Changes to a minibinder against a DUF3617 domain-containing protein

The target was a DUF3617 domain-containing protein from Nitrosomonadales.

Target sequence: MLAIVKYFFVISLHAYSLAALASDCPIEGTWKSDARKTVASLKSSKMNIPDDVKIDDLFGKQVLKLDCKSLTSIHENTVKKLKFKTVVINGNNVAVTFFEAKYGQNGTNTFTLENDKKCVSINHVETNFKEYYCR

Starting binder sequence: MEIEIPPRLRPVVFTNPDTGNRLVIVLDRDGRARAKFSLAASDKLERTGVDSEGNPSYRITLKKLTMFFFFDLDA

Predicted complex (target, then binder):
Amino acid sequence: MLAIVKYFFVISLHAYSLAALASDCPIEGTWKSDARKTVASLKSSKMNIPDDVKIDDLFGKQVLKLDCKSLTSIHENTVKKLKFKTVVINGNNVAVTFFEAKYGQNGTNTFTLENDKKCVSINHVETNFKEYYCR
Amino acid sequence: MEIEIPPRLRPVVFTNPDTGNRLVIVLDRDGRARAKFSLAASDKLERTGVDSEGNPSYRITLKKLTMFFFFDLDA
């Protein structure tokens, strides 16, 4: 009797570990802009940095609440909500489209789960620049 | 498509000199980022006017919208 209960406990603990690694939505969570990683990405992008801006001050204040249906962006006193129109999940990559009503246009983004699932990045394709948001 | 940047918002431009591609971050007067755009070399950022206080306005013309989450360009 007791030995059987021991085995069920071990199986349950392993199941918790496996369940923690298996996510239906890999980008689900609350993610804070990471200024250090983002500035490093900007510097490695080979873009000229204007003299009249402190790049260390441009990032690190935004919070993203993500799931596979929507995004809420919180930046100081400003909250913006955005519903995804299409969502394509491929491993750690989540490609979305959305309708930006202000401009009457569809837009796209790709979120990538990186850094051992501690960060999501947004890739700015034309500039090879990644914005990092970590938890 | 065309995106108007009203007076009192300031575009800051990061340029890749090899490709001409740009990252444009639009700041308000407090230095807060209001929007970020990725521009290909063929895309345009143009000054379109000056208001009565001397604040310039701009227009972004781009073919492909990769939107960031701060599209609050109301000054």

All structures and binding effects here came from computation, and none was measured.

Candidate 1 changed the binder's N to Y at position 16, R to E at 22, K to I at 36 and L to Q at 39. It scored below its parent, the starting design. On strand 4, K36 had formed a salt bridge with target E131, whereas isoleucine only rested against that acid. The lost pairing may have contributed.

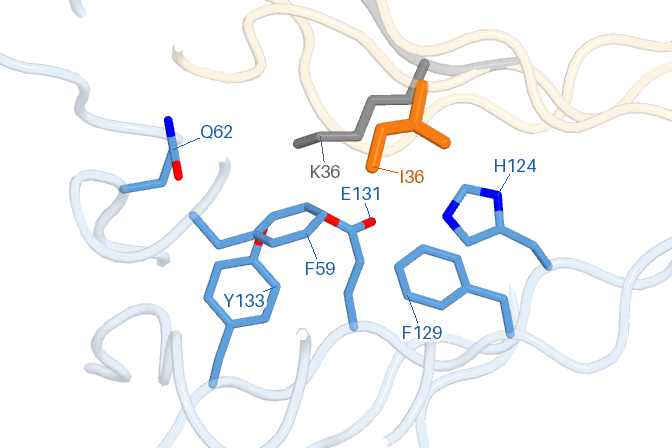
K to I at position 36 near target F59, H124 and E131, with the old side chain gray, the new one orange and target residues blue. These views use one predicted model apiece and draw its polar contacts as dashes; the description keeps to bonds found in a majority of the models.

Candidate 2 changed N to P at position 16, L to T at 27, R to Q at 32 and A to E at 40. The set was predicted to be tolerated. Loop residue 32 traded a salt bridge with target E76 for a hydrogen bond to target K61. T27 only grazed target L58, but binder I25 moved against that leucine, perhaps compensating.

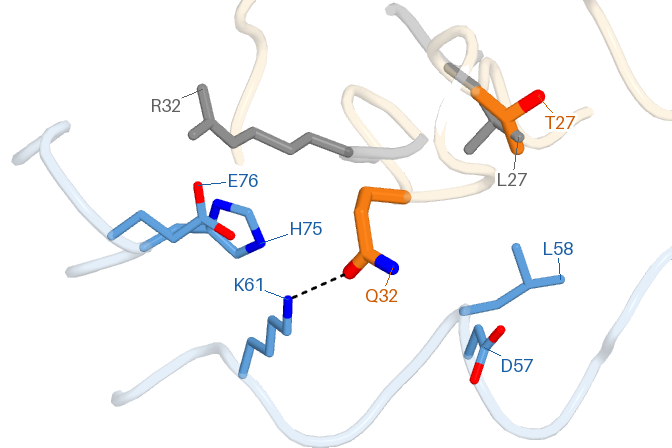
R to Q at position 32 and L to T at 27, with target L58, K61 and E76.

Candidate 3 changed I to Y at position 3 and F to N at 68. Predicted binding was essentially unchanged. On strand 1, Y3 kept contact with target Y103 and added Q105. Loop residue 68 let go of target I122 and H124, suggesting that its ring was dispensable.

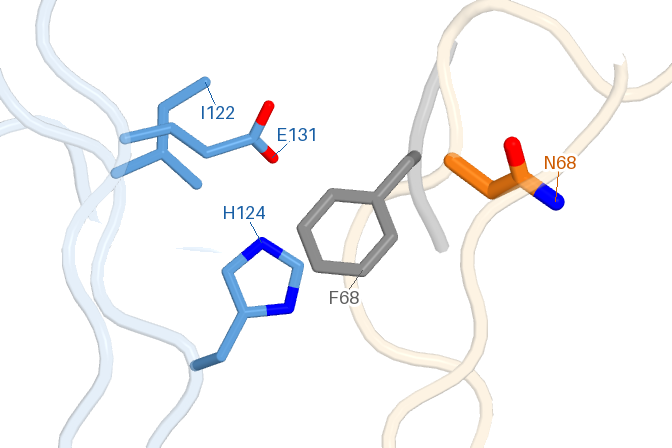
F to N at position 68, with target I122, H124 and E131.

Candidate 4 changed V to I at position 13, F to D at 14, N to L at 16 and N to R at 21. The predicted effect was strongly negative. No reliable complex emerged, so the new contacts were unknown. On strand 2, F14 had sat among target L42, M47, I49, P50, I55 and L58, a hydrophobic pocket probably ill suited to a carboxylate.

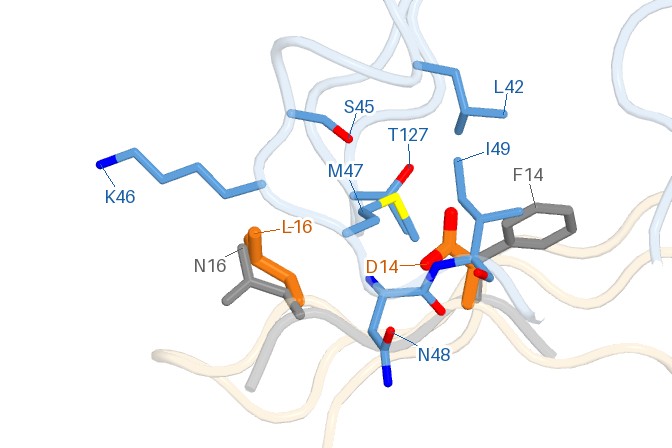
F to D at position 14 and N to L at 16, with target L42, M47 and I49.

Candidate 5 changed F to W at position 14, K to Q at 36, F to Q at 68 and F to V at 69. It scored far below the parent. The bulkier W14 stayed at the pocket but lost target I55. Q36 kept only a hydrogen bond to target E131, and V69 left the target patch around L64, L71 and F111. Poorer fit at either hydrophobic site could have mattered.

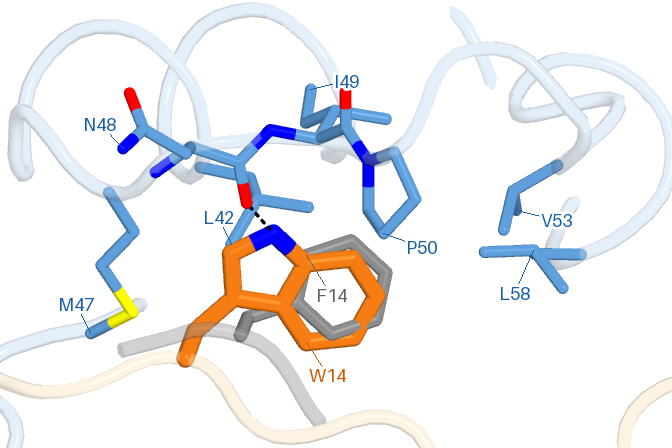
F to W at position 14, with target L42, M47, I49 and L58.

Candidate 6 changed N to M at position 16, L to I at 65, F to L at 71 and D to A at 72. It scored level with the parent. I65 preserved the main-chain hydrogen bond to target T108, which needs no particular side chain. Loop residue 71 gave up target E100 and Y103, while M16 gained contact with target M47 and T127.

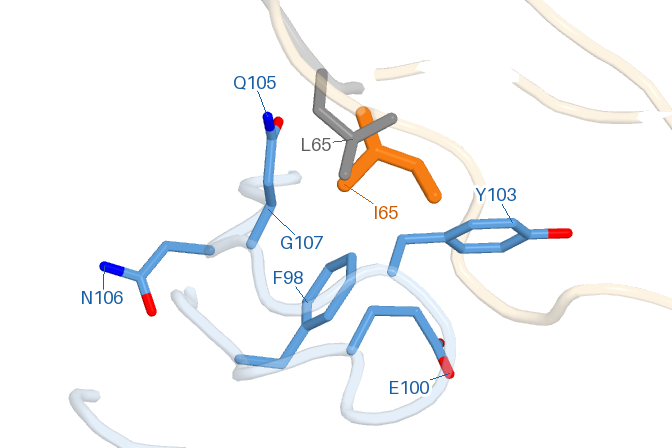
L to I at position 65, with target F98, Y103 and G107.

Candidate 7 changed N to Q at position 16, P to F at 17, I to F at 25 and F to Y at 68. The predicted effect was neutral. On strand 3, F25 reached target L58 as well as F59, and Y68 shifted to target E100. Binder Q16 and F17 added hydrogen bonds to the target backbone, without net benefit.

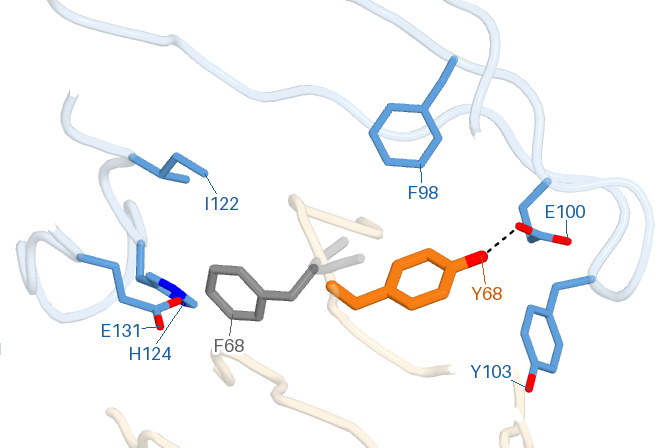
F to Y at position 68, with target E100, I122 and H124.

Candidate 8 changed F to R at position 14 and L to H at 23. The pair was predicted to be severely damaging, and the binder could not be placed with confidence. F14 had filled the pocket, while L23 on strand 3 had covered target M47 and F129. Polar replacements presumably suited this greasy surface poorly.

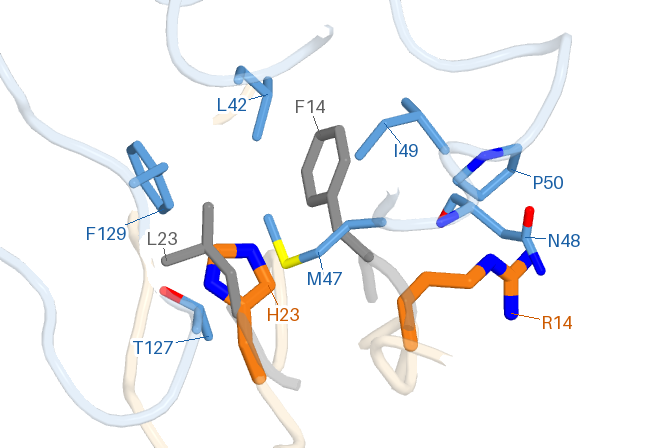
F to R at position 14 and L to H at 23, with target M47, I49 and F129.

Candidate 9 changed K to H at position 36 and F to N at 68. Predicted binding held steady. H36 replaced the salt bridge to target E131 with a hydrogen bond, so a polar partner may have been enough there. N68 again gave up target I122 and H124.

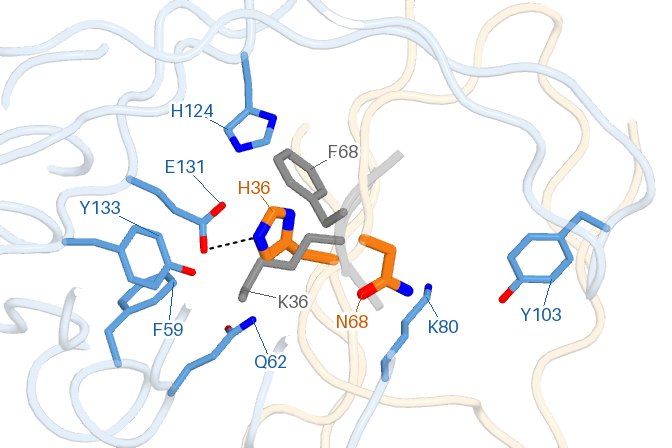
K to H at position 36 and F to N at 68, with target Y103, H124 and E131.

Candidate 10 changed A to P at position 33 and S to N at 38. It scored above the parent and replaced it. On strand 4, N38 kept the hydrogen bond to target H124 and also lay against that residue. P33, like alanine, only brushed target L58 and H75, but may have stiffened its loop. Neither change was tested alone.

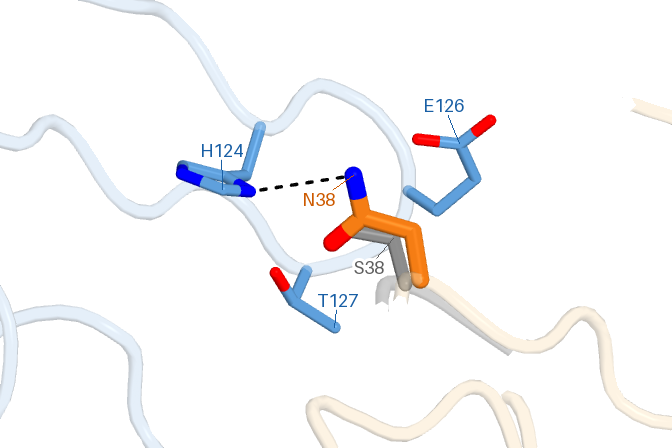
S to N at position 38, with target H124, E126 and T127.

Candidate 11 changed V to A at position 12, M to K at 67, F to D at 70 and F to Y at 71. Predicted binding was stronger, and this became the parent. Where M67 had made only glancing contact, K67 lay along target I122 and H124, formed a salt bridge with E126 and made a main-chain hydrogen bond to T108. D70 paired with target K102 and hydrogen-bonded to K80 and Y103, while binder F68 took over the contacts with target E100 and Y103 that F70 had made in candidate 10. A12 loosened its contacts, and Y71 kept those of F71. Better charge matching was a plausible cause, though no change was isolated.

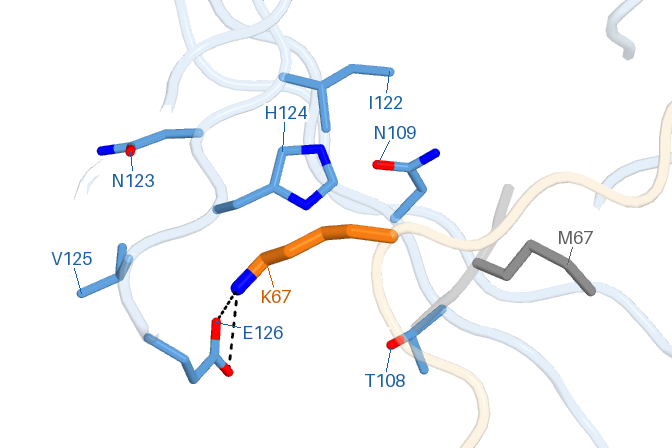
M to K at position 67, with target T108, I122, H124 and E126.

Candidate 12 changed T to Y at position 15, P to V at 33, F to M at 37 and T to H at 66. It scored about the same as the new parent. Y15 retained the main-chain hydrogen bond from strand 2 to target N48 and added packing there. V33 settled against target L58 and H66 against target T108, with no evident gain.

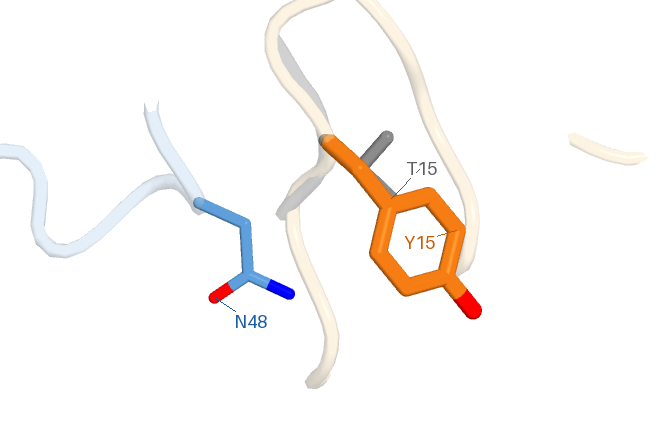
T to Y at position 15, with target N48.

Candidate 13 changed R to S at position 8, P to A at 33, F to L at 69 and Y to F at 71. Predicted binding was weaker. L69 lost the ring's contacts with target L71 and S73, and F71 exchanged target Q62 for K80. Looser loop packing was a possible cause, as was losing the proline.

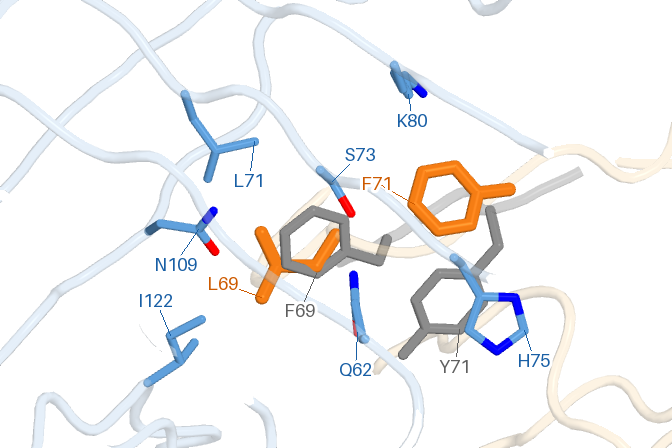
Y to F at position 71 and F to L at 69, with target Q62, L71, S73 and H75.

Candidate 14 changed R to L at position 10, K to F at 36, D to F at 72 and L to I at 73. The predicted effect was negative. The hydrophobic replacements removed salt bridges from R10 to target D52 and from K36 to target E131, along with D72's hydrogen bond to target T78. Binder K67 also lost its pairing with target E126. New packing against target F59 and K102 apparently did not compensate.

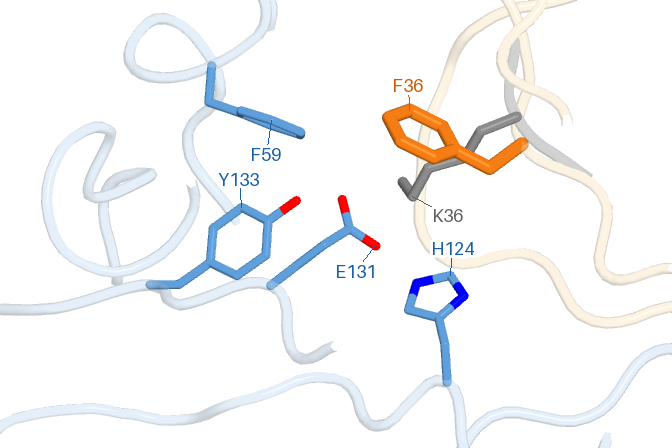
K to F at position 36, with target F59, H124 and E131.

Candidate 15 changed M to V at position 1 and T to L at 15. The pair was predicted to be tolerated. V1 still lay against target Y103 and Q105, and L15 kept the main-chain bond to target N48, so neither contact seemed to need the original side chain.

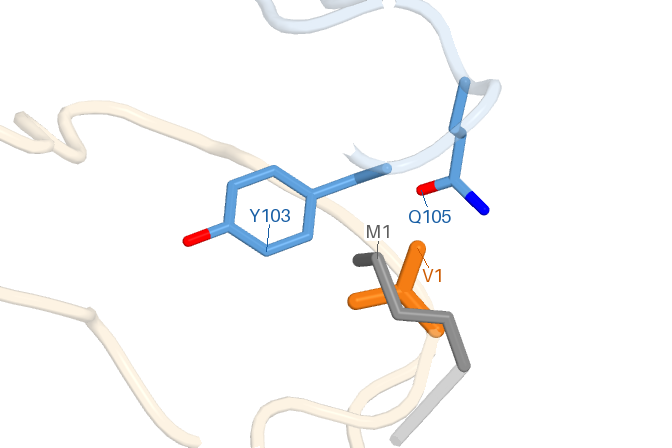
M to V at position 1, with target Y103 and Q105.

Candidate 16 changed F to H at position 14, L to P at 27, P to R at 33 and K to N at 67. Predicted binding was much weaker. The more polar H14 held only target M47 and I49. P27 lost target L58 and may have distorted strand 3. N67 gained hydrogen bonds to the target backbone but gave up the salt bridge with target E126.

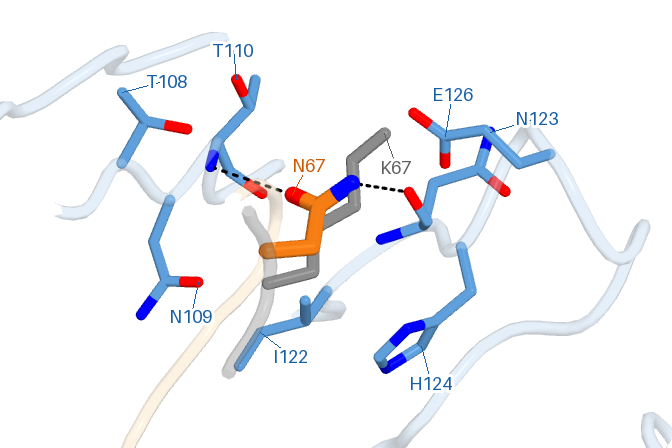
K to N at position 67, with target T108, T110, N123 and E126.

Candidate 17 changed F to L at position 14, K to R at 36, K to A at 67 and L to Y at 73. It scored below the parent. L14 kept much of the pocket but missed target I55 and L58. R36 preserved the pairing with target E131, while A67 could not pair with target E126. Leucine's partial fit may explain why the drop was milder than with the earlier replacements of F14.

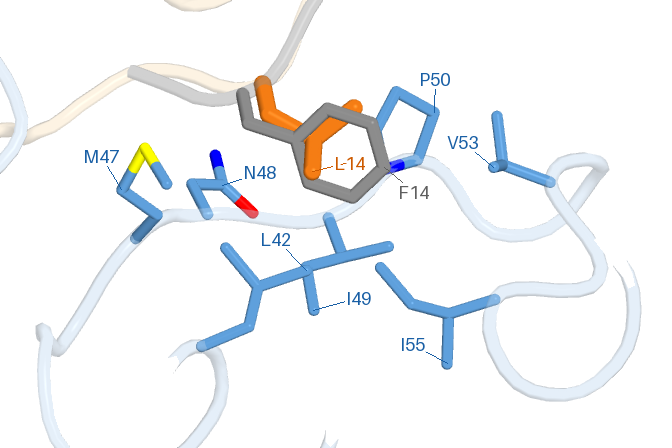
F to L at position 14, with target L42, M47, I49 and I55.

Candidate 18 changed F to T at position 14 and L to F at 73. The predicted effect was large and negative. Within the pocket, the small T14 retained only target M47, while F73 gained contact with target K102. The underfilled pocket was the likelier cause.

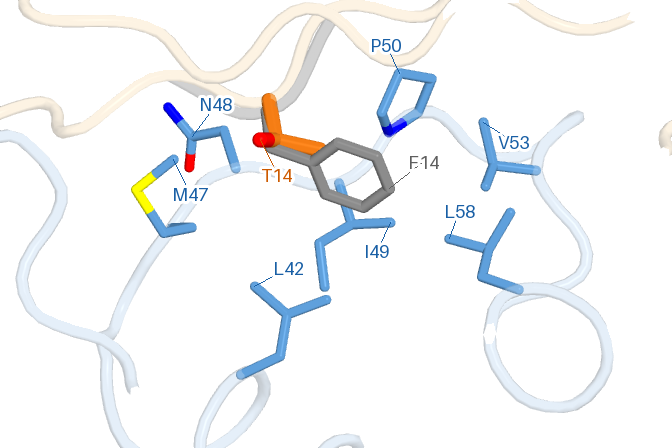
F to T at position 14, with target L42, M47, I49 and L58.

Candidate 19 changed F to Y at position 14, N to H at 21, R to W at 22 and Y to W at 71. It scored far below the parent. Y14 lost target L42 and I55, perhaps because its hydroxyl was hard to bury. H21 also dropped a hydrogen bond to the backbone of target E126, so the cause may have been shared.

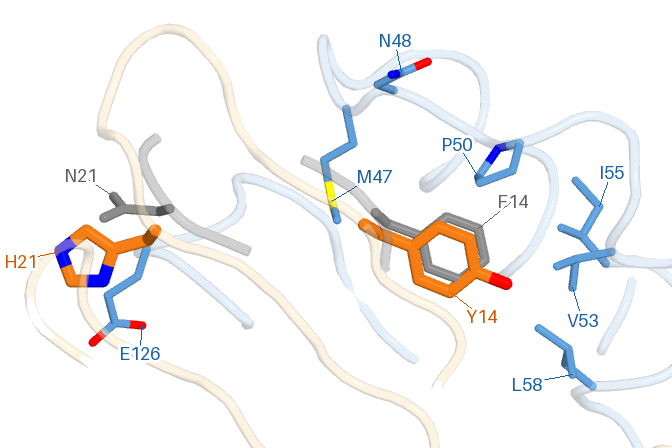
F to Y at position 14 and N to H at 21, with target M47, I55, L58 and E126.

The best design was candidate 11, with predicted binding far stronger than at the start. It carried P33 and N38 from candidate 10, plus A12, K67, D70 and Y71, and its interface was modelled with confidence.

Final binder sequence: MEIEIPPRLRPAVFTNPDTGNRLVIVLDRDGRPRAKFNLAASDKLERTGVDSEGNPSYRITLKKLTKFFDYDLDA

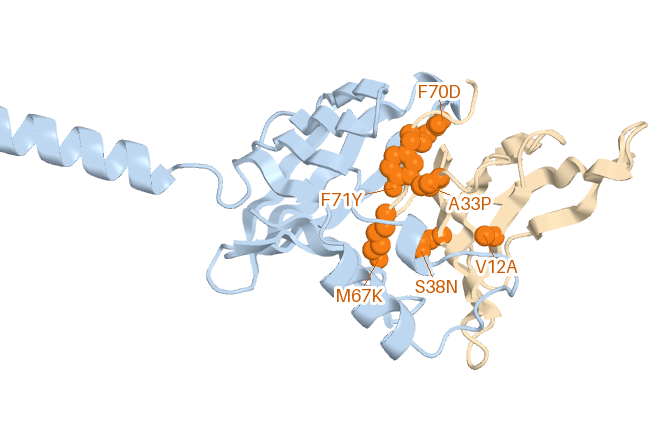
The final complex, with the target pale blue, the binder pale orange and side chains that differ from the start as orange spheres.

Above all, the predictions favored phenylalanine at binder position 14, filling the target pocket of L42, M47, I49, P50, I55 and L58, with binder L23 covering the adjoining hydrophobic surface. Every candidate that replaced F14 scored lower, although each carried other changes too. The same held for binder F69, which lay against target L71 and S73.

Around these sites, the predictions favored complementary polar groups: binder R10 for target D52, lysine or histidine at 36 for target E131, N38 for target H124, K67 for target E126 and D70 for target K102. Binder positions 15 and 65 bonded through the main chain and accepted other side chains, and positions 1 and 3 were also permissive. The predictions argued against charged, polar, smaller or bulkier residues at 14, aliphatic residues at 69, and hydrophobic replacements that left the target's acids unpaired.